Researcher: The target is a DUF4440 domain-containing protein from Pedobacter: MRRFLFVLLLFAAGQHARAQNAAAQQEIQAPVLRFFDAMAAGAEKAVAAEAAPGFSLLENGKVWNLDSLVNSVSKYKGMGITRINRLDFINTEQSGNLAWVSYYNTADLTYKGRQIIMKWLESALLIREKRQWKIKLLHSTELKPAAAAAKKNRE

The starting nanobody, numbered sequentially like the target, is: QVQLVETGGGLVQAGGSLRLSCAASGSTSSLYVNGWFRQAPGKEREFVATISVASGYTYYADSVKGRFTISRDNGKNMVYLQMHSLKPEDTAIYYCAADNNPFGFLSDNFDYWGQGTQVTVSS

Modelled complex:
Amino acid sequence: MRRFLFVLLLFAAGQHARAQNAAAQQEIQAPVLRFFDAMAAGAEKAVAAEAAPGFSLLENGKVWNLDSLVNSVSKYKGMGITRINRLDFINTEQSGNLAWVSYYNTADLTYKGRQIIMKWLESALLIREKRQWKIKLLHSTELKPAAAAAKKNRE
Amino acid sequence: QVQLVETGGGLVQAGGSLRLSCAASGSTSSLYVNGWFRQAPGKEREFVATISVASGYTYYADSVKGRFTISRDNGKNMVYLQMHSLKPEDTAIYYCAADNNPFGFLSDNFDYWGQGTQVTVSS
């Protein structure tokens, strides 16, 4: 009786912890997903809505503030670019009101019949204020898409 | 704040080769992408090729694939367009372009442009 109940409690606790981890991870990941969906849609206000005060993007040895990023998004709005981002999360972790994520980001872009695939390895630091996760810091490193190179080599 | 200067244009016979160079100066460390575009008389400017500053990955227009090669010397901030098997329809003013925006890979809307260099391919 005691050993059977102990085994049941371990299984239930393990499944319960996994379910709570998945929900907590989805809450932290959602602002990052919405941020890139907004960028793809050219929705400047929606991009800004996911950013915390003092937002920074680090890319190619440069620091972008939110205004510079929003201006770059608005520059391409309405040009007929179709962009689909897919994020493959590596880690999602939390300590209190801080969270951090790491992920691969793959963009499939189409413009005037031309298709380009871009890939990055990225991380984000998020802060939670008033029960909302906001992106404070984004760091991005561009990768060479292996799939496009492999395709060319097979011909 | 970024200045681009093309060189290497000229007259060449069909089937010939030509190499264009583009020197970038100013605040070049912010550049994300370099590109080559061309404009024939009476036509809209068209995309030729782009190269990522960070990864070196390249994209080409279908009309130039296999004939043209874009490359970059990161240490010198030089961008090149090597052109082979040139055709009369390659005759155009060729523009070097640069942008500090990841969307620049696809768009025809770069922030920085050179003055252009004429390429004329005689039949």
């Amino acid at each position: 009786m005691r050993r059977f109940l102990f085994v049941l409690l371990l299984f239930a606790a393990g499944q319960h912890a996994r379910a709570q981890n998945a929900a907590a991870q989805q809450e932290i990941q959602a602002p990052v997903l919405r941020f890139f969906d907004a960028m793809a849609a050219g929705a400047e206000k929606a991009v800004a809505a996911e950013a915390a005060p003092g937002f920074s993007l680090l890319e190619n040895g440069k620091v972008w503030n939110l205004d510079s990023l929003v201006n770059s998004v608005s520059k391409y709005k309405g040009m007929g670019i179709t962009r689909i981002n897919r994020l493959d999360f590596i880690n999602t972790e939390q300590s209190g009101n801080l969270a951090w994520v790491s992920y691969y980001n793959t963009a499939d872009l189409t413009y005037k019949g031309r298709q380009i695939i871009m890939k990055w390895l990225e991380s984000a630091l998020l802060i939670r204020e008033k029960r909302q996760w906001k992106i404070k810091l984004l760091h991005s490193t561009e990768l060479k898409p292996a799939a496009a190179a492999a395709k060319k080599n097979r011909e | 704040q970024v200045q681009l200067v093309e060189t290497g244009g000229g007259l060449v016979q069909a089937g010939g080769s030509l190499r264009l160079s583009c020197a970038a100066s100013g605040s070049t460390s912010s550049l994300y992408v370099n590109g080559w575009f061309r404009q024939a008389p009476g036509k809209e400017r068209e995309f030729v090729a782009t190269i990522s500053v960070a990864s070196g990955y390249t994209y080409y227009a279908d009309s130039v694939k296999g004939r043209f090669t874009i490359s970059r010397d990161n240490g010198k901030n030089m961008v090149y367009l090597q052109m082979h098997s040139l055709k009369p329809e390659d005759t155009a003013i060729y523009y070097c372009a640069a942008d500090n925006n990841p969307f620049g890979f696809l768009s025809d809307n770069f922030d920085y442009w050179g003055q252009g260099t004429q390429v004329t391919v005689s039949s």

Modeller: All structures and binding effects here are computed estimates, untested by experiment.

Researcher: What do p.Tyr32Trp in CDR1 and p.Phe103Leu in CDR3 do?

Modeller: They give a predicted loss, so the start remains the reference. Binder Tyr32 hydrogen-bonds to target Trp120 and Glu142; tryptophan, lacking the hydroxyl, only packs against Glu59 and Asn60. Binder Leu103 keeps target Tyr76 and picks up Ser72, but loses phenylalanine's reach to Met39 and Arg83. Either change could be responsible.

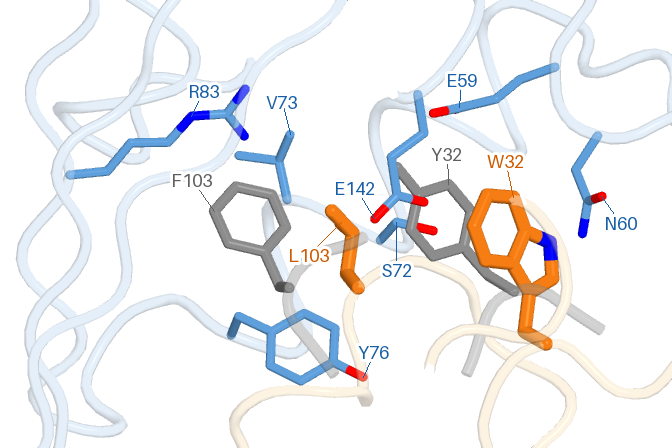
Changes p.Tyr32Trp and p.Phe103Leu near target Glu59, Tyr76 and Glu142, with old side chains gray, new ones orange and target residues blue. Only one of the repeated predictions is pictured each time, with dashes for its possible hydrogen bonds; the text counts only contacts that most of the models share.

Researcher: How about p.Leu31Arg and p.Tyr32Glu in CDR1, with p.Leu106Gly in CDR3?

Modeller: A large predicted loss, with no reliable binding arrangement. Binder Leu31 has no consistent contact, but Glu32 would bring negative charge near target Glu59 and Glu142. Glycine also removes the side chain that binder Leu106 rests against target Leu109, Tyr111 and Ile116. Both effects plausibly hurt.

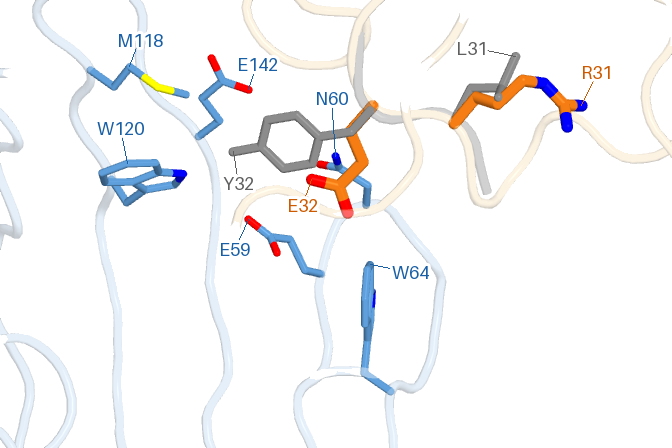
Changes p.Tyr32Glu and p.Leu31Arg, overlaid on the reference pose, with target Glu59, Trp120 and Glu142.

Researcher: And p.Ala54Asp in CDR2 with p.Gly104Val in CDR3?

Modeller: This pair brings a predicted gain and becomes the reference. Binder Asp54 packs against target Asn60, and Val104 against the helix residue Tyr76, where alanine and glycine only grazed them. Binder Asp108 adds a hydrogen bond to target Tyr111, although Tyr32 loses some contacts. Fuller packing may explain the gain, but neither change is isolated.

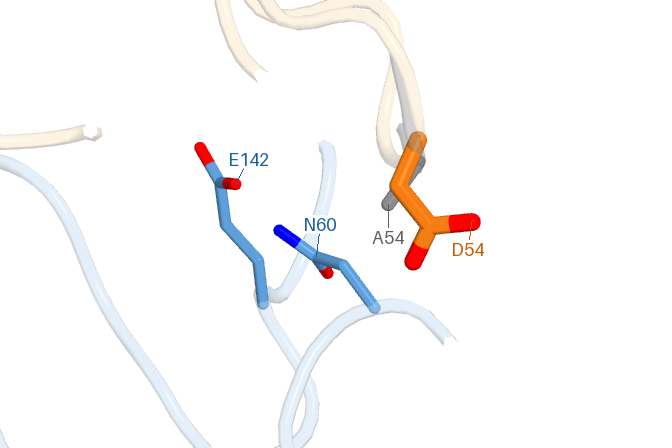
Change p.Ala54Asp with target Asn60 and Glu142.

Researcher: What happens with p.Tyr57Glu alone, in CDR2?

Modeller: The predicted loss is large, and the complex has no dependable model. Binder Tyr57 lies against target Ile116, Met118, Glu142 and Pro145 and hydrogen-bonds to the nearby backbone. Glutamate probably fails to cover that largely nonpolar surface, and may repel Glu142.

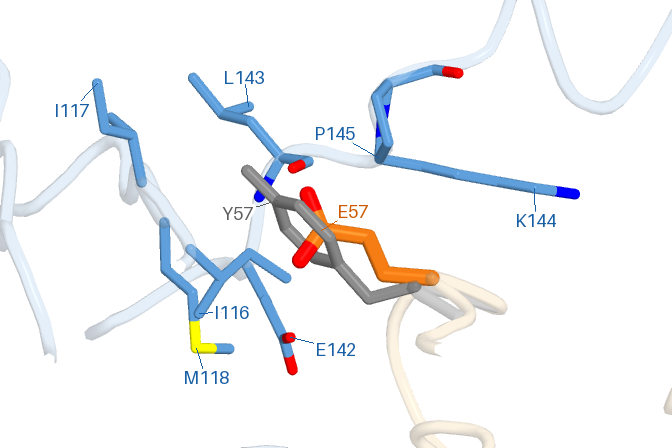
Change p.Tyr57Glu, overlaid on the reference pose, with target Ile116, Met118, Glu142 and Pro145.

Researcher: Suppose CDR3 takes p.Asn100Asp, p.Phe103Leu and p.Asn109Asp.

Modeller: That produces a large predicted loss, leaving the placement uncertain. In the reference, binder Asn100 brushes target Trp64, Asn109 touches Met79, and Phe103 sits among Met39, Val73, Tyr76 and Arg83. Shrinking that side chain while adding negative charge could unsettle the loop.

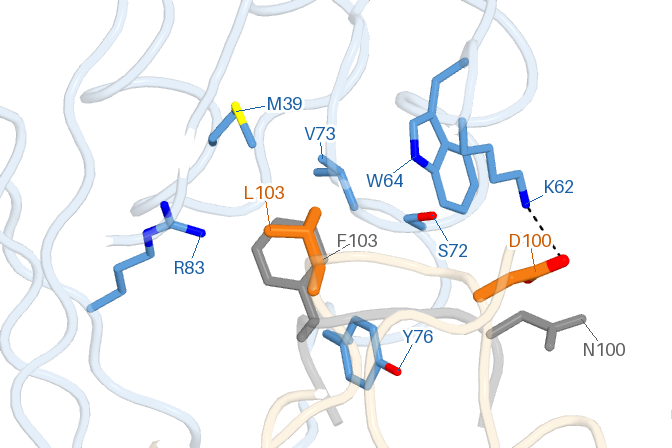
Changes p.Phe103Leu and p.Asn100Asp with target Met39, Trp64, Tyr76 and Arg83.

Researcher: What about just p.Phe103Leu and p.Asn109Asp?

Modeller: Again the predicted loss is large. Binder Asp109 retains the contact with target Met79, but Leu103 only skims Ser72, Ile81 and Arg83, and binder Pro102 leaves target Trp64. Loosened packing around position 103 looks the likelier cause in this design.

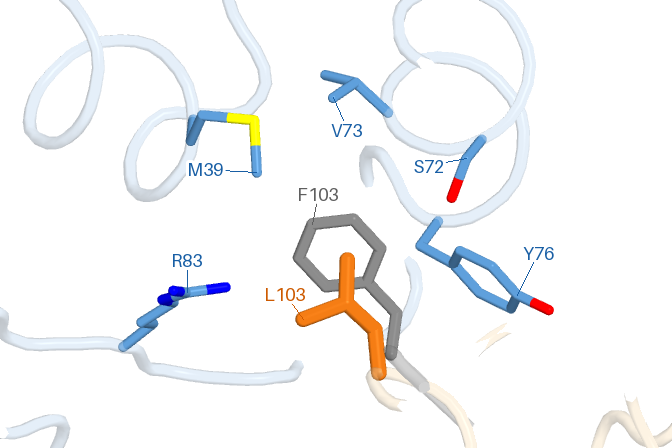
Change p.Phe103Leu with target Met39, Val73, Tyr76 and Arg83.

Researcher: How does p.Ser52Arg in CDR2 fare with p.Asn100Asp and p.Phe103Leu?

Modeller: It comes out as a large predicted loss. Binder Arg52 replaces serine's hydrogen bond to target Glu142 with a salt bridge and reaches Met118, while Asp100 still only brushes Trp64. However, binder Leu103 misses target Met39 and Arg83, and binder Tyr59 loses Arg114 and Gln115. The new charge pair apparently cannot compensate.

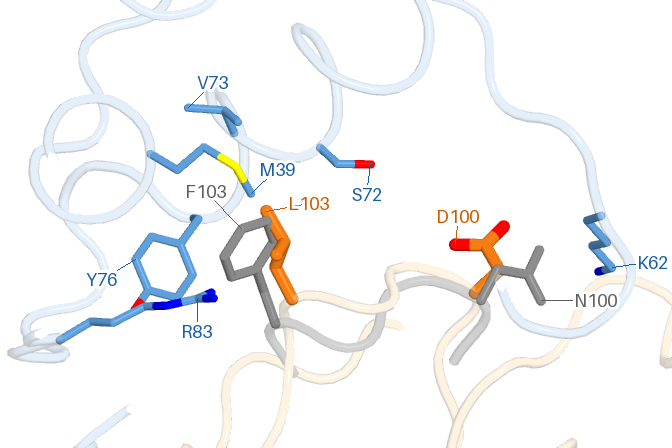
Changes p.Phe103Leu and p.Asn100Asp with target Met39, Lys62, Tyr76 and Arg83.

Researcher: And p.Ser52Arg with p.Asn109Asp?

Modeller: Predicted binding is essentially unchanged, so the reference stays. Binder Arg52 again pairs with target Glu142 and lies against Met118, while Asp109 makes only glancing contact with Lys75 and Met79. The effects may cancel, or both may be small: a salt bridge must repay the cost of taking its charges out of water.

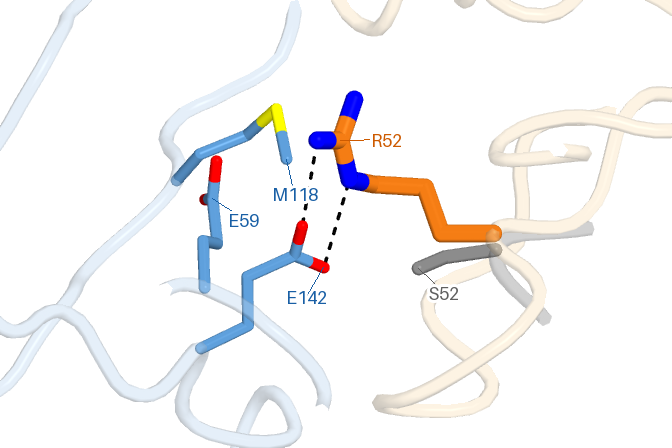
Change p.Ser52Arg with target Glu59, Met118 and Glu142.

Researcher: What does p.Val33Ala in CDR1 do?

Modeller: It yields a predicted gain and is carried into the new reference. Neither side chain consistently touches the target. Binder Ser55 gains a hydrogen bond to the backbone of target Glu142, while binder Ser52 and Tyr59 lose hydrogen bonds. These contacts don't explain the result; the smaller residue may let neighboring loops settle differently.

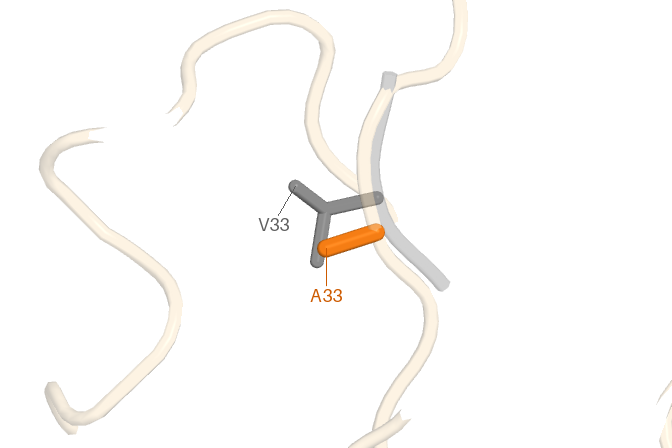
Change p.Val33Ala, with no target residue close enough to draw.

Researcher: Next, p.Ser55Asn in CDR2, with p.Phe103Leu and p.Leu106Phe?

Modeller: A large predicted loss follows, without a trustworthy pose. Binder Ser55 hydrogen-bonds to target Glu142, and Leu106 fits against Leu109, Arg114 and Ile116. Bulkier replacements might crowd either site, while binder Leu103 alters the packing against target Tyr76. Their shares cannot be separated.

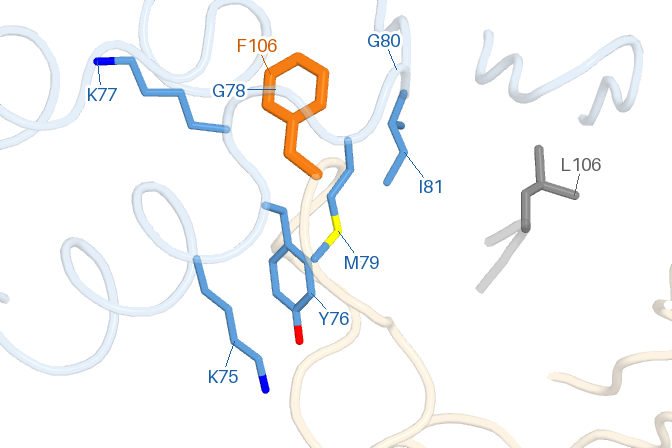
Change p.Leu106Phe, overlaid on the reference pose, with target Tyr76, Met79 and Ile81.

Researcher: What if CDR3 has p.Phe103Tyr, p.Phe105Leu and p.Ser107Ala?

Modeller: The design shows a large predicted loss, and its position on the target is unresolved. Binder Tyr103 would add a hydroxyl near nonpolar target Met39 and Val73. Binder Leu105 offers target Ile116 less surface than phenylalanine, and Ala107 removes a hydroxyl beside target Ile81 and Tyr111. Any could contribute.

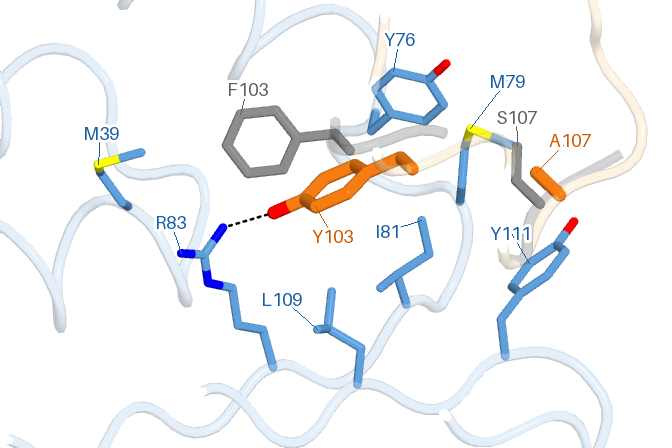
Changes p.Phe103Tyr and p.Ser107Ala with target Met39, Tyr76, Ile81 and Tyr111.

Researcher: Consider p.Ser30Gln in CDR1, with p.Asn101Leu and p.Leu106Tyr in CDR3.

Modeller: These make for a large predicted loss, with no convincing complex. Binder Ser30 hardly meets target Lys62, so the other changes are stronger suspects. Leucine removes binder Asn101's polar amide beside target Tyr76, and a ring at binder position 106 may fit poorly against target Leu109 and Ile116.

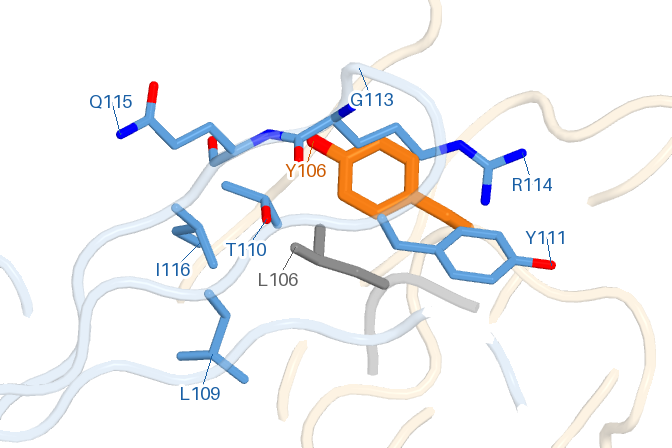
Change p.Leu106Tyr, overlaid on the reference pose, with target Leu109, Arg114 and Ile116.

Researcher: How about p.Asp54Leu, p.Asn101Ser and p.Asp108Asn?

Modeller: The result is a large predicted loss and no reliable placement. In CDR3, binder Asp108 forms salt bridges with target Lys112 and Arg114, which neutral asparagine cannot. Binder Leu54 would also put a nonpolar group beside target Asn60, and Ser101 offers less reach toward target Tyr76. Losing the charge is a plausible, unproven cause.

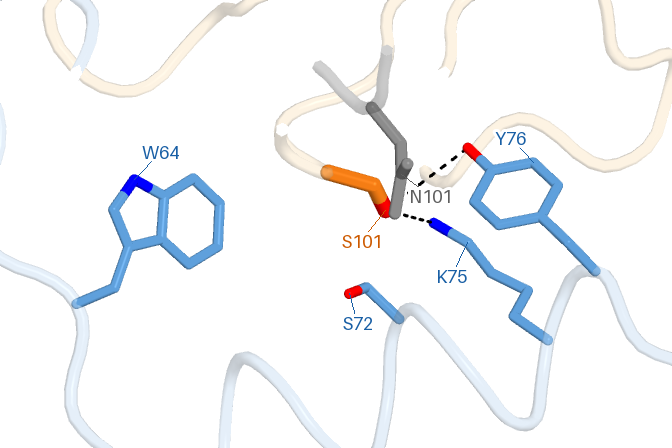
Change p.Asn101Ser with target Trp64, Ser72, Lys75 and Tyr76.

Researcher: What do p.Ser52Arg, p.Phe103Leu and p.Asn109Asp do together?

Modeller: They deliver a predicted gain, and all enter the reference. Where binder Ser52 now only grazes target Glu142, arginine forms a salt bridge and packs against Met118. Binder Leu103 keeps target Met39, Val73 and Tyr76, and its backbone hydrogen-bonds to Arg83. Binder Asp109 stays against target Met79, while binder Tyr32 shifts its hydrogen bond from target Glu142 to Glu59.

Leucine at 103 can therefore work, despite appearing in earlier predicted losses. Its fit seems to depend on the accompanying residues, possibly including binder Ala33.

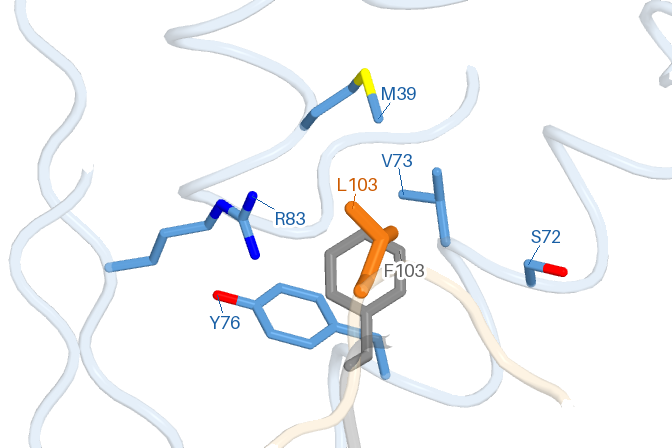
Change p.Phe103Leu with target Met39, Val73, Tyr76 and Arg83.

Researcher: And p.Arg52Ala, p.Ser55Pro and p.Asn101Leu?

Modeller: They cause a large predicted loss, with no credible pose. The new side chains cannot reproduce the polar links of binder Arg52 and Ser55 to target Glu142, or of binder Asn101 to the backbone of target Ser72. Proline may also distort CDR2.

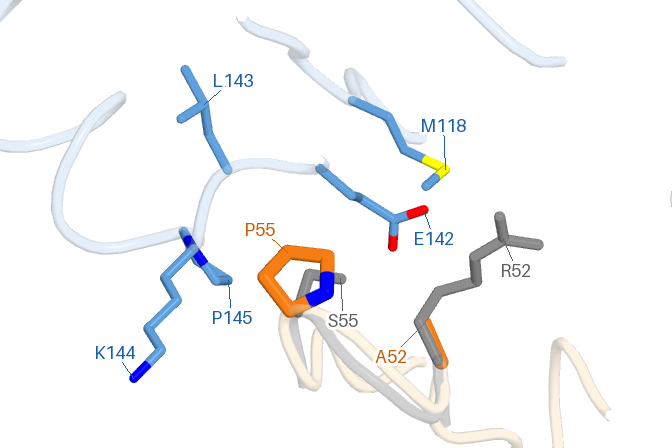
Changes p.Ser55Pro and p.Arg52Ala, overlaid on the reference pose, with target Met118, Glu142 and Lys144.

Researcher: Which design is best overall?

Modeller: The one carrying p.Val33Ala, p.Ser52Arg, p.Ala54Asp, p.Phe103Leu, p.Gly104Val and p.Asn109Asp, a large predicted gain over the start with a confidently modelled interface.

Its sequence is: QVQLVETGGGLVQAGGSLRLSCAASGSTSSLYANGWFRQAPGKEREFVATIRVDSGYTYYADSVKGRFTISRDNGKNMVYLQMHSLKPEDTAIYYCAADNNPLVFLSDDFDYWGQGTQVTVSS

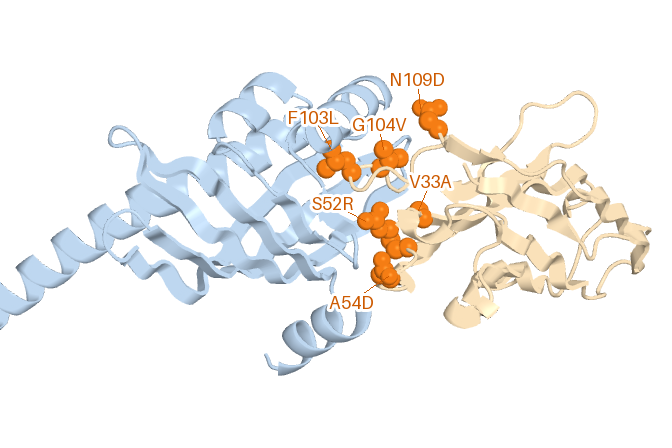
The final complex, with the target pale blue, the binder pale orange and side chains differing from the start as orange spheres.

Researcher: What does this target want from a binder?

Modeller: The predictions favor nonpolar coverage of two patches. Binder Leu103 and Val104 cover the region around target Met39, Val73, Tyr76 and Met79. Binder Tyr57, Phe105 and Leu106 cover the strands bearing target Leu109, Ile116 and Met118.

Around these, they favor matching polar partners: binder Arg52 and Ser55 for target Glu142, Tyr32 for target Glu59, Asp54 for target Asn60, and Asn101 for target Ser72. Acidic binder Asp108 meets target Lys112 and Arg114, and Asp111 meets target Lys75. Away from the contacts, alanine is preferred to valine at binder position 33.

The clearest thing to avoid is glutamate in place of binder Tyr57. Evidence from combined changes also argues against glycine or aromatic rings at 106, neutralizing Asp108, and stripping away the partners of target Glu142. Judge position 103 together with the rest of the binder, since leucine there accompanies both predicted losses and a predicted gain.